Nanobody variants against a polyketide cyclase/dehydrase

The target is a polyketide cyclase/dehydrase from Pseudomonadota: MLAFPVGCSRAKLAFRNPRLLRQQGKIMWTHEESIETSAAPARIWQLFADVQGWKKWNKGIDNIQIHGPFSDGTTFTMQPPGEDVFTTTLIDVRENQGFTDETIIDGTRVLVHHKIVPLASGGSKIIYSTEITGPAAADFGPMVTADFPDVLSALKNIAELS

The starting nanobody, numbered sequentially rather than by an antibody scheme: EVQLVESGGGVVQPGRSLRLSCAASGFTFSDNSMHWVRQAPGKGLEWIGNINKGGTAKYNPSLKSLVTISRDDSTNTLYLQMNSLRAEDTAIYYCARPGSILYLFYDEKTSWGKGTLVTVSS

The two are predicted to dock like this:
Amino acid sequence: MLAFPVGCSRAKLAFRNPRLLRQQGKIMWTHEESIETSAAPARIWQLFADVQGWKKWNKGIDNIQIHGPFSDGTTFTMQPPGEDVFTTTLIDVRENQGFTDETIIDGTRVLVHHKIVPLASGGSKIIYSTEITGPAAADFGPMVTADFPDVLSALKNIAELS
Amino acid sequence: EVQLVESGGGVVQPGRSLRLSCAASGFTFSDNSMHWVRQAPGKGLEWIGNINKGGTAKYNPSLKSLVTISRDDSTNTLYLQMNSLRAEDTAIYYCARPGSILYLFYDEKTSWGKGTLVTVSS
Repeated sequence: MLAFPVGCSRAKLAFRNPRLLRQQGKIMWTHEESIETSAAPARIWQLFADVQGWKKWNKGIDNIQIHGPFSDGTTFTMQPPGEDVFTTTLIDVRENQGFTDETIIDGTRVLVHHKIVPLASGGSKIIYSTEITGPAAADFGPMVTADFPDVLSALKNIAELS
Repeated sequence: EVQLVESGGGVVQPGRSLRLSCAASGFTFSDNSMHWVRQAPGKGLEWIGNINKGGTAKYNPSLKSLVTISRDDSTNTLYLQMNSLRAEDTAIYYCARPGSILYLFYDEKTSWGKGTLVTVSS
């Protein structure tokens, strides 16, 4: 039956479920998708580093603004179509290898890793993966990762143009 | 004021289909992403999917083959089509207008309907 009163729809009630809070063994949710492309690692890196250009190939972005260089500690704001802007932080930026963005929401940490793996053919394997830790990890996982296949396909398509 | 009113819930037999509606008012519906979320008895909230202002839908992978989300901007109405219903699909179904997809459950700017109960009796 319902766990909370009718009309009470705030997510904070879900956060207060004591079964999701642990002292050491935090809830962790992970997921990974990948795609292979003939495009070289440097070409993928060029597309990653052009943050303002992401909206040209990623339909999940209406507006985006990076607040500094493409390096550790820089924030960017992103607006999905029909939603409010959110802010995330670049961490672990490694030229030609990938980057991670980190978003912290009320004690839950969402990491999205973007890796470039060279292939013997001269192309690349592009890997998007998510690590979510904290009391709401299972709530965020499907939402964060639902578009990974479409985004990876779009990235492959634009990387292979020229 | 933002209002979201779900309808179409009720008791259905396993294997049947059901279409839920969400009537929206108090905001520019066509400019907003809309979400469906459900809560089974004794369970937490489960995101079903969304549909953005461009009409592109995304789904929780665990439900993708069972549901279709659509919208009609001329009538400010959000729809959820559910097929091949099972006892485990018994839940209260909510529509939501979030401030951001990342903050759907945890953003005080998220508007929620009152929900509509779907009972799949086995």

However plausible they look, all structures and binding effects described here are computed, not measured.

1. What does S33N+K109Y do to the starting design? It is expected to hurt, so the start remains the current lead. In the binder's CDR1, Ser33 hydrogen-bonds to the backbone of target Pro81 and Gly82 and rests against Glu83, while Lys109 in CDR3 only grazes target Asp84. The variant cannot be placed reliably on the target, and neither substitution can be blamed alone.

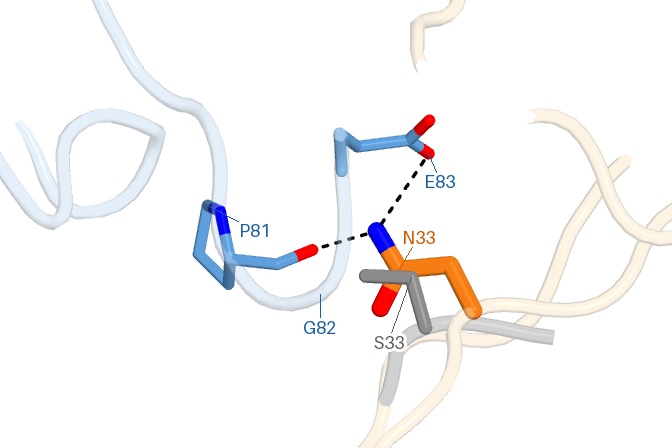
S33N is shown with the old side chain in gray, the new one in orange, and target Pro81, Gly82 and Glu83 in blue. These views use one predicted model apiece and draw its polar contacts as dashes; the description keeps to bonds found in a majority of the models.

2. How does L104V+Y106L, in CDR3, compare? It scores below the current lead. Binder Val104 keeps the leucine's contact with target Met143 and adds Val144. Binder Leu106 still meets target Phe140, but lacks the tyrosine's packing against Ala136 and its hydrogen bond to Asp139. Those losses may outweigh the gain, although the binder also shifts.

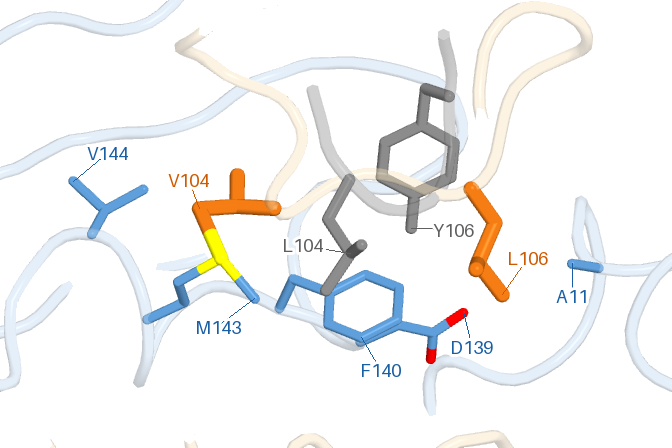
L104V+Y106L is shown near target Asp139, Phe140, Met143 and Val144, with the old binder overlaid on the new pose.

3. What follows from N52T+L102V? The prediction hardly changes, and the pair is not kept. Binder Thr52 in CDR2 still touches target Pro81, and Val102 in CDR3 still lies against target Phe86 and Ile105, so these compact side chains seem adequate. A shift in pose also lets binder Glu108 form a salt bridge with target Lys12, without net benefit.

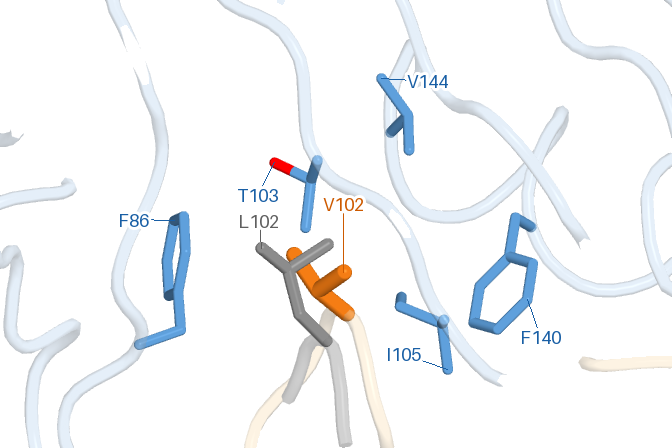
L102V is shown among target Phe86, Thr103, Ile105, Phe140 and Val144.

4. How does Y103R fare? It scores level with the current lead, which stays. Arg103 in the binder's CDR3 preserves the tyrosine's contact with target Ile105 and adds a salt bridge to Asp106. Charged groups must give up water to pair, which may cancel the attraction.

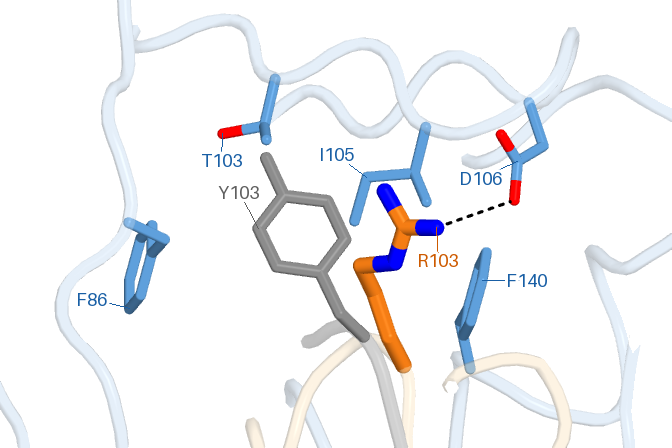
Y103R is shown with target Phe86, Ile105 and Asp106.

5. What about Y106R, further along the same loop? It is neutral in silico and is set aside. Binder Tyr106 lies against target Ala136 and Phe140 and hydrogen-bonds to Asp139, whereas the arginine forms a salt bridge with target Asp106. As the pose adjusts, binder Asp107 also moves away from the like-charged target Asp84. Gains and losses appear to balance.

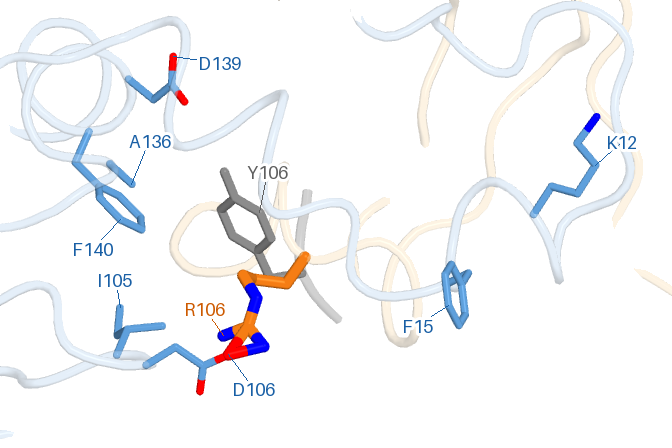
Y106R is shown near target Asp106, Ala136, Asp139 and Phe140.

6. What is the effect of K58Y, in CDR2? It brings a predicted gain and becomes the current lead. Binder Lys58 forms a salt bridge with target Asp147. In a shifted pose, the tyrosine instead spreads across target Ala146, Asp147 and Asp150 and hydrogen-bonds to Asp150. A broad ring with a polar tip seems to suit this helical surface better than a flexible positive side chain.

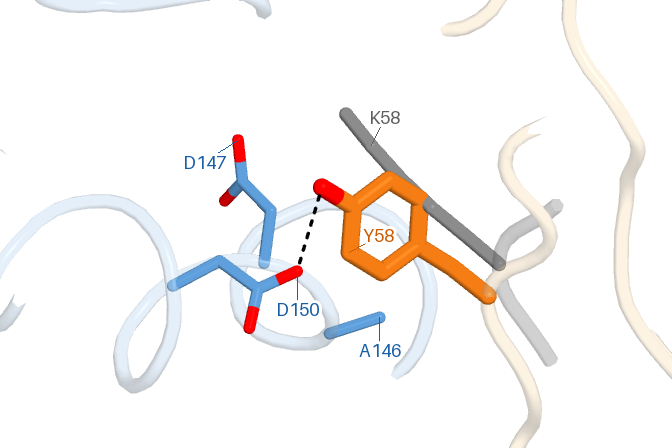
K58Y is shown beside target Ala146, Asp147 and Asp150.

7. Where does S33D+F105Y land? It scores far below the current lead. Binder Ser33 had held the target's Pro81 to Glu83 loop, and Phe105 in CDR3 had touched target Asp139 and Met143, but no dependable pose emerges for the variant. An aspartate might be repelled by target Glu83, though the added hydroxyl at binder position 105 could also contribute.

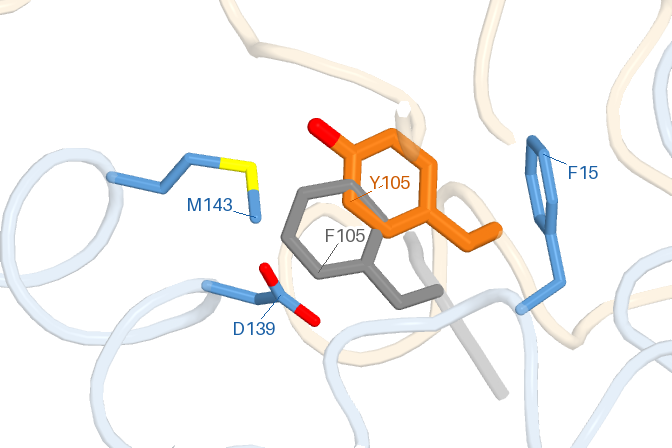
F105Y is shown with target Phe15, Asp139 and Met143.

8. Is Y58R+E108D expected to help or hurt? It is expected to hurt, and Tyr58 stays. Binder Arg58 touches target Ala146 and restores the salt bridge to Asp147, but gives up Asp150. In CDR3, Asp108 loses the glutamate's faint contact with target Lys12, and binder Ile101 no longer packs against target Glu83. The result fits a preference for tyrosine at 58 without isolating it.

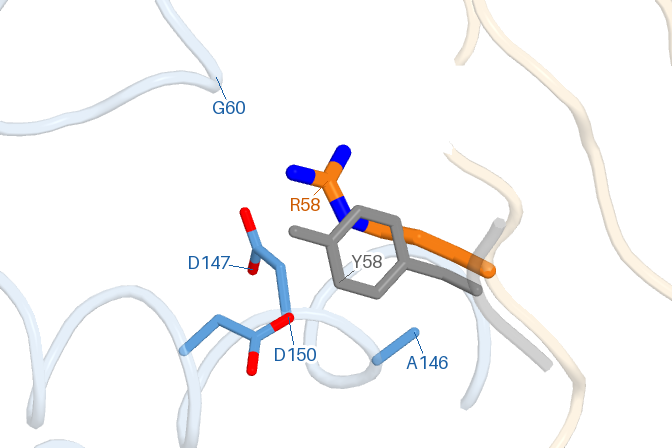
Y58R is shown beside target Ala146, Asp147 and Asp150.

9. What comes of S33K+F105W? The variant underperforms in silico. Binder Lys33 gains a salt bridge to target Glu83 but drops the serine's hydrogen bonds to Pro81 and Gly82, and binder His35 loses its bond to Glu83. Binder Trp105 keeps target Asp139 but leaves Met143. The new charge pair apparently cannot make up for these losses.

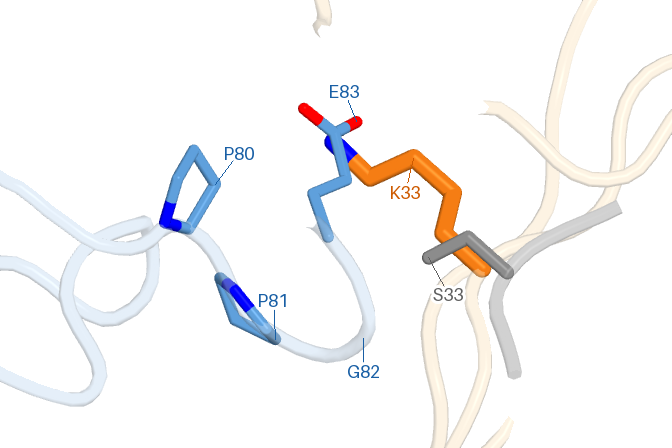
S33K is shown against the target loop from Pro80 to Glu83.

10. How does Y106W+D107V compare? It outperforms the current lead in silico and takes its place. Binder Trp106 lies on target Ile105 and Asp106, where the tyrosine had met Ala136 and Phe140. Binder Val107 makes no lasting contact, but removes a negative charge near target Asp84. The binder resettles, bringing framework Val37 and Leu45 onto target Phe140. Better packing and less repulsion are both plausible causes, and the credit belongs to the pair.

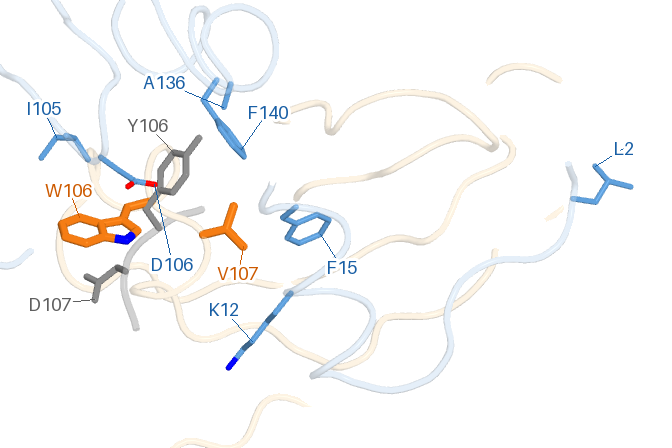
Y106W+D107V is shown near target Ile105, Asp106, Ala136 and Phe140.

11. What does G99S do in CDR3? It gives a predicted loss. Binder Ser99 keeps the glycine's backbone hydrogen bond to target Asp84, but the pose moves: binder Val37 and Leu45 leave target Phe140, and Leu45 also leaves Asp139. Glycine permits backbone shapes that other residues resist, which may help seat the framework.

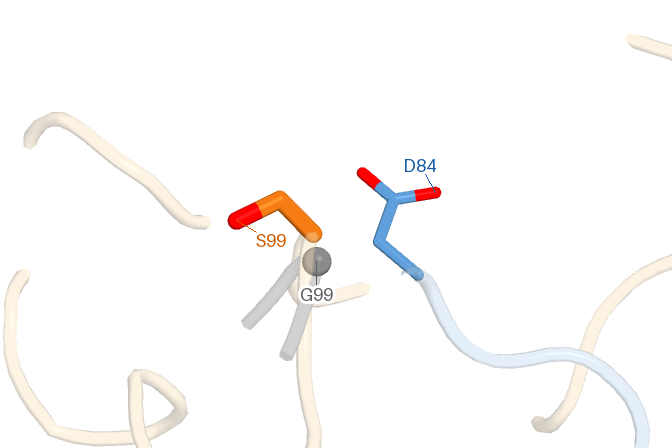
G99S is shown next to target Asp84.

12. How does W106R turn out? The predicted loss is large. Binder Arg106 trades the tryptophan's packing on target Ile105 and Asp106 for a salt bridge to Asp106. In the altered pose, binder Ser33 and His35 both lose their hydrogen bonds to target Glu83. Arginine matched tyrosine here earlier, so the cost probably reflects what tryptophan provides in this design.

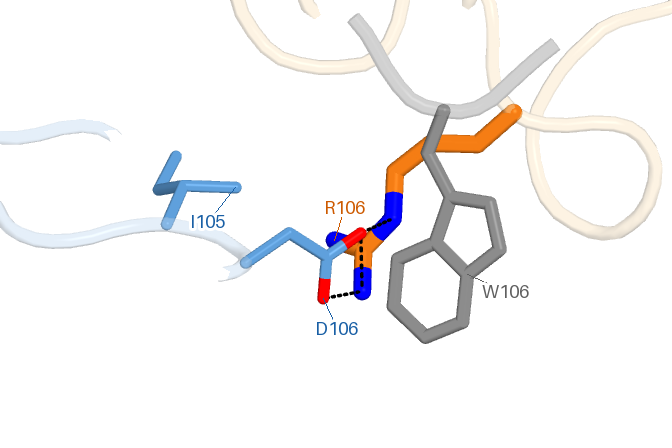
W106R is shown with target Ile105 and Asp106, the old binder overlaid on the new pose.

13. What happens with N52I+G99S? It scores far below the current lead. Binder Ile52 still touches target Pro81, and binder Ser99 still bonds to the backbone of target Asp84. Elsewhere, binder Ser33 and His35 lose their hydrogen bonds to target Glu83, and binder Val37 leaves target Phe140. The drop exceeds that of G99S alone, suggesting that isoleucine adds harm in this setting.

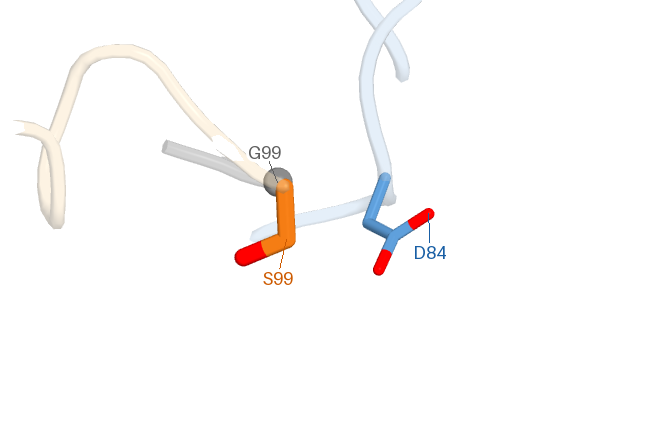
G99S, from N52I+G99S, is shown with target Asp84.

14. And T56I+G99S? This variant underperforms in silico. Binder position 56, in CDR2, has no stable contact as either threonine or isoleucine. The backbone bond from binder Ser99 to target Asp84 survives, but binder Val37 and Leu45 lose the same contacts as with G99S alone, making the serine the likelier cause.

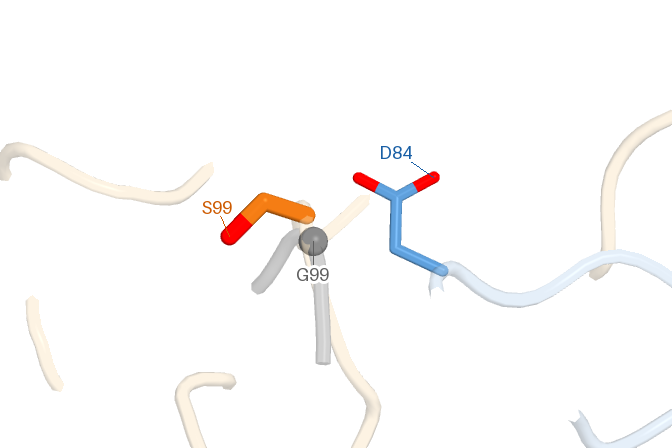
G99S, from T56I+G99S, is shown with target Asp84.

15. How does S33I+E108Q fare? It is expected to hurt badly. Binder Ile33 retains none of the serine's contacts with target Pro81, Gly82 and Glu83, and binder His35, Asn52 and Lys53 also lose contacts with that loop as the pose changes. Binder position 108 has no steady partner before or after. A bulky side chain without a hydroxyl probably fits poorly at 33, though it is not tested alone.

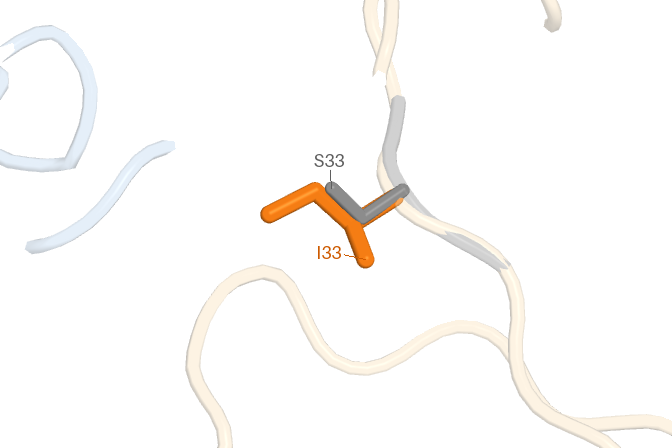
S33I is shown with the old binder overlaid on the new pose and no target residue near enough to draw.

16. What does Y103R do on the current lead? It makes no appreciable difference in silico, and Tyr103 stays. Binder Tyr103 touches target Ile105, while the arginine now finds no stable partner, and binder Phe105 also slips off target Ile105. The contacts do not explain why this costs so little.

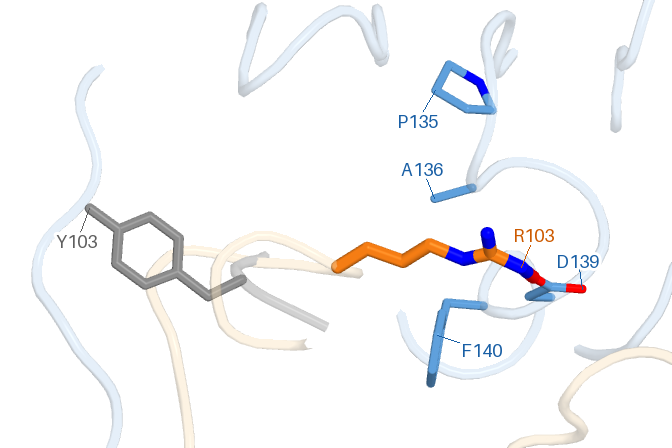
Y103R is shown near target Pro135, Ala136, Asp139 and Phe140, with the old binder overlaid on the new pose.

17. What is the effect of F105Y alone? It scores below the current lead. Binder Phe105 nestles among target Ile105, Thr108, Val110, Ile132, Ala136, Phe140, Met143 and Val144. The tyrosine keeps only Ala136, and binder Val37, Leu45 and Trp47 lose contacts with target Asp139 or Phe140. This largely nonpolar pocket probably cannot house a hydroxyl, which needs both room and a hydrogen-bond partner.

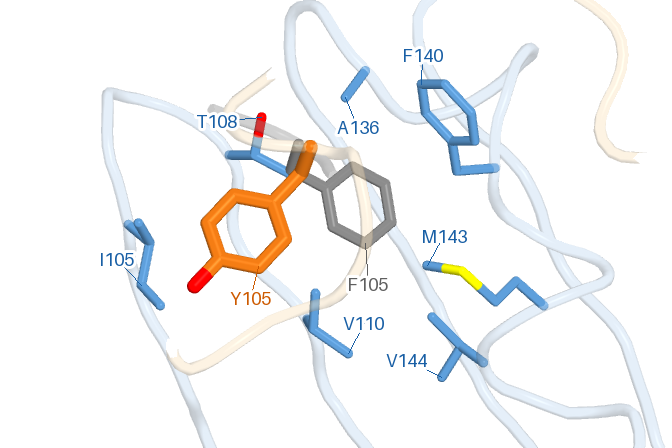
F105Y is shown with target Ile105, Thr108, Val110, Ala136, Phe140, Met143 and Val144.

18. Where does N32Y+W106R land? It is a predicted loss and is not kept. Binder position 32, in CDR1, only brushes target Gly82 either way. Binder Arg106 lies against target Asp106 and forms a salt bridge with it, but lacks the tryptophan's contact with Ile105, while binder Phe105 loses target Ile105 and Met143. The loss is milder than with W106R alone, which Tyr32's own contact does not explain.

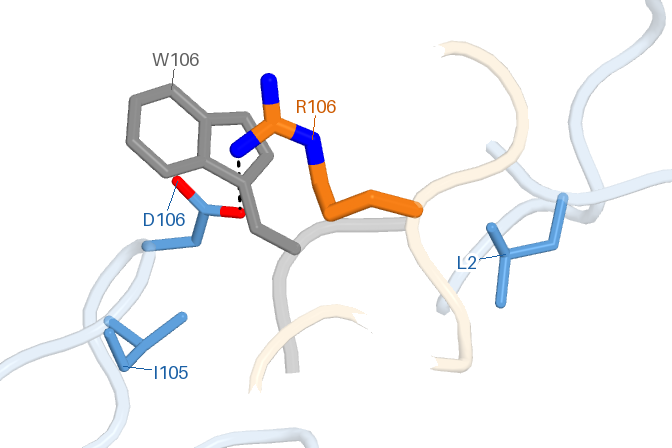
W106R is shown with target Leu2, Ile105 and Asp106.

The best design overall carries K58Y+Y106W+D107V. It scores far above the start, and its interface is predicted with moderate confidence.

Its sequence is: EVQLVESGGGVVQPGRSLRLSCAASGFTFSDNSMHWVRQAPGKGLEWIGNINKGGTAYYNPSLKSLVTISRDDSTNTLYLQMNSLRAEDTAIYYCARPGSILYLFWVEKTSWGKGTLVTVSS

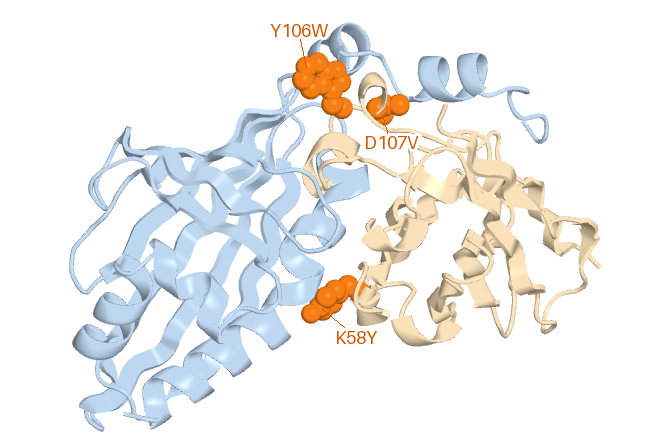
The final complex is shown with the target in pale blue, the binder in pale orange and the side chains of K58Y+Y106W+D107V as orange spheres.

The predictions favor a binder that holds the target's Pro81 to Asp84 loop through hydrogen bonds, using a small, polar Ser33, His35, and the backbones of Gly99 and Ile101. Against the target's nonpolar surface around Ile105, Phe140 and Met143, they favor hydrophobic binder residues: Phe105 in the pocket, supported by Leu102, Leu104 and framework Val37, Leu45 and Trp47. They also favor binder Tyr58 along target Ala146 to Asp150, and binder Trp106 paired with an uncharged Val107.

In these models, binder position 103 tolerates arginine, and N52T+L102V is neutral. The predictions argue against serine at binder position 99, a hydroxyl on the ring at 105, and arginine in place of Trp106. Every variant that replaces Ser33 also scores lower, though always alongside another substitution. Despite the many acidic residues at this site, no variant that introduces a positive side chain brings a predicted gain, so close packing and intact hydrogen bonds look like better guides than added salt bridges.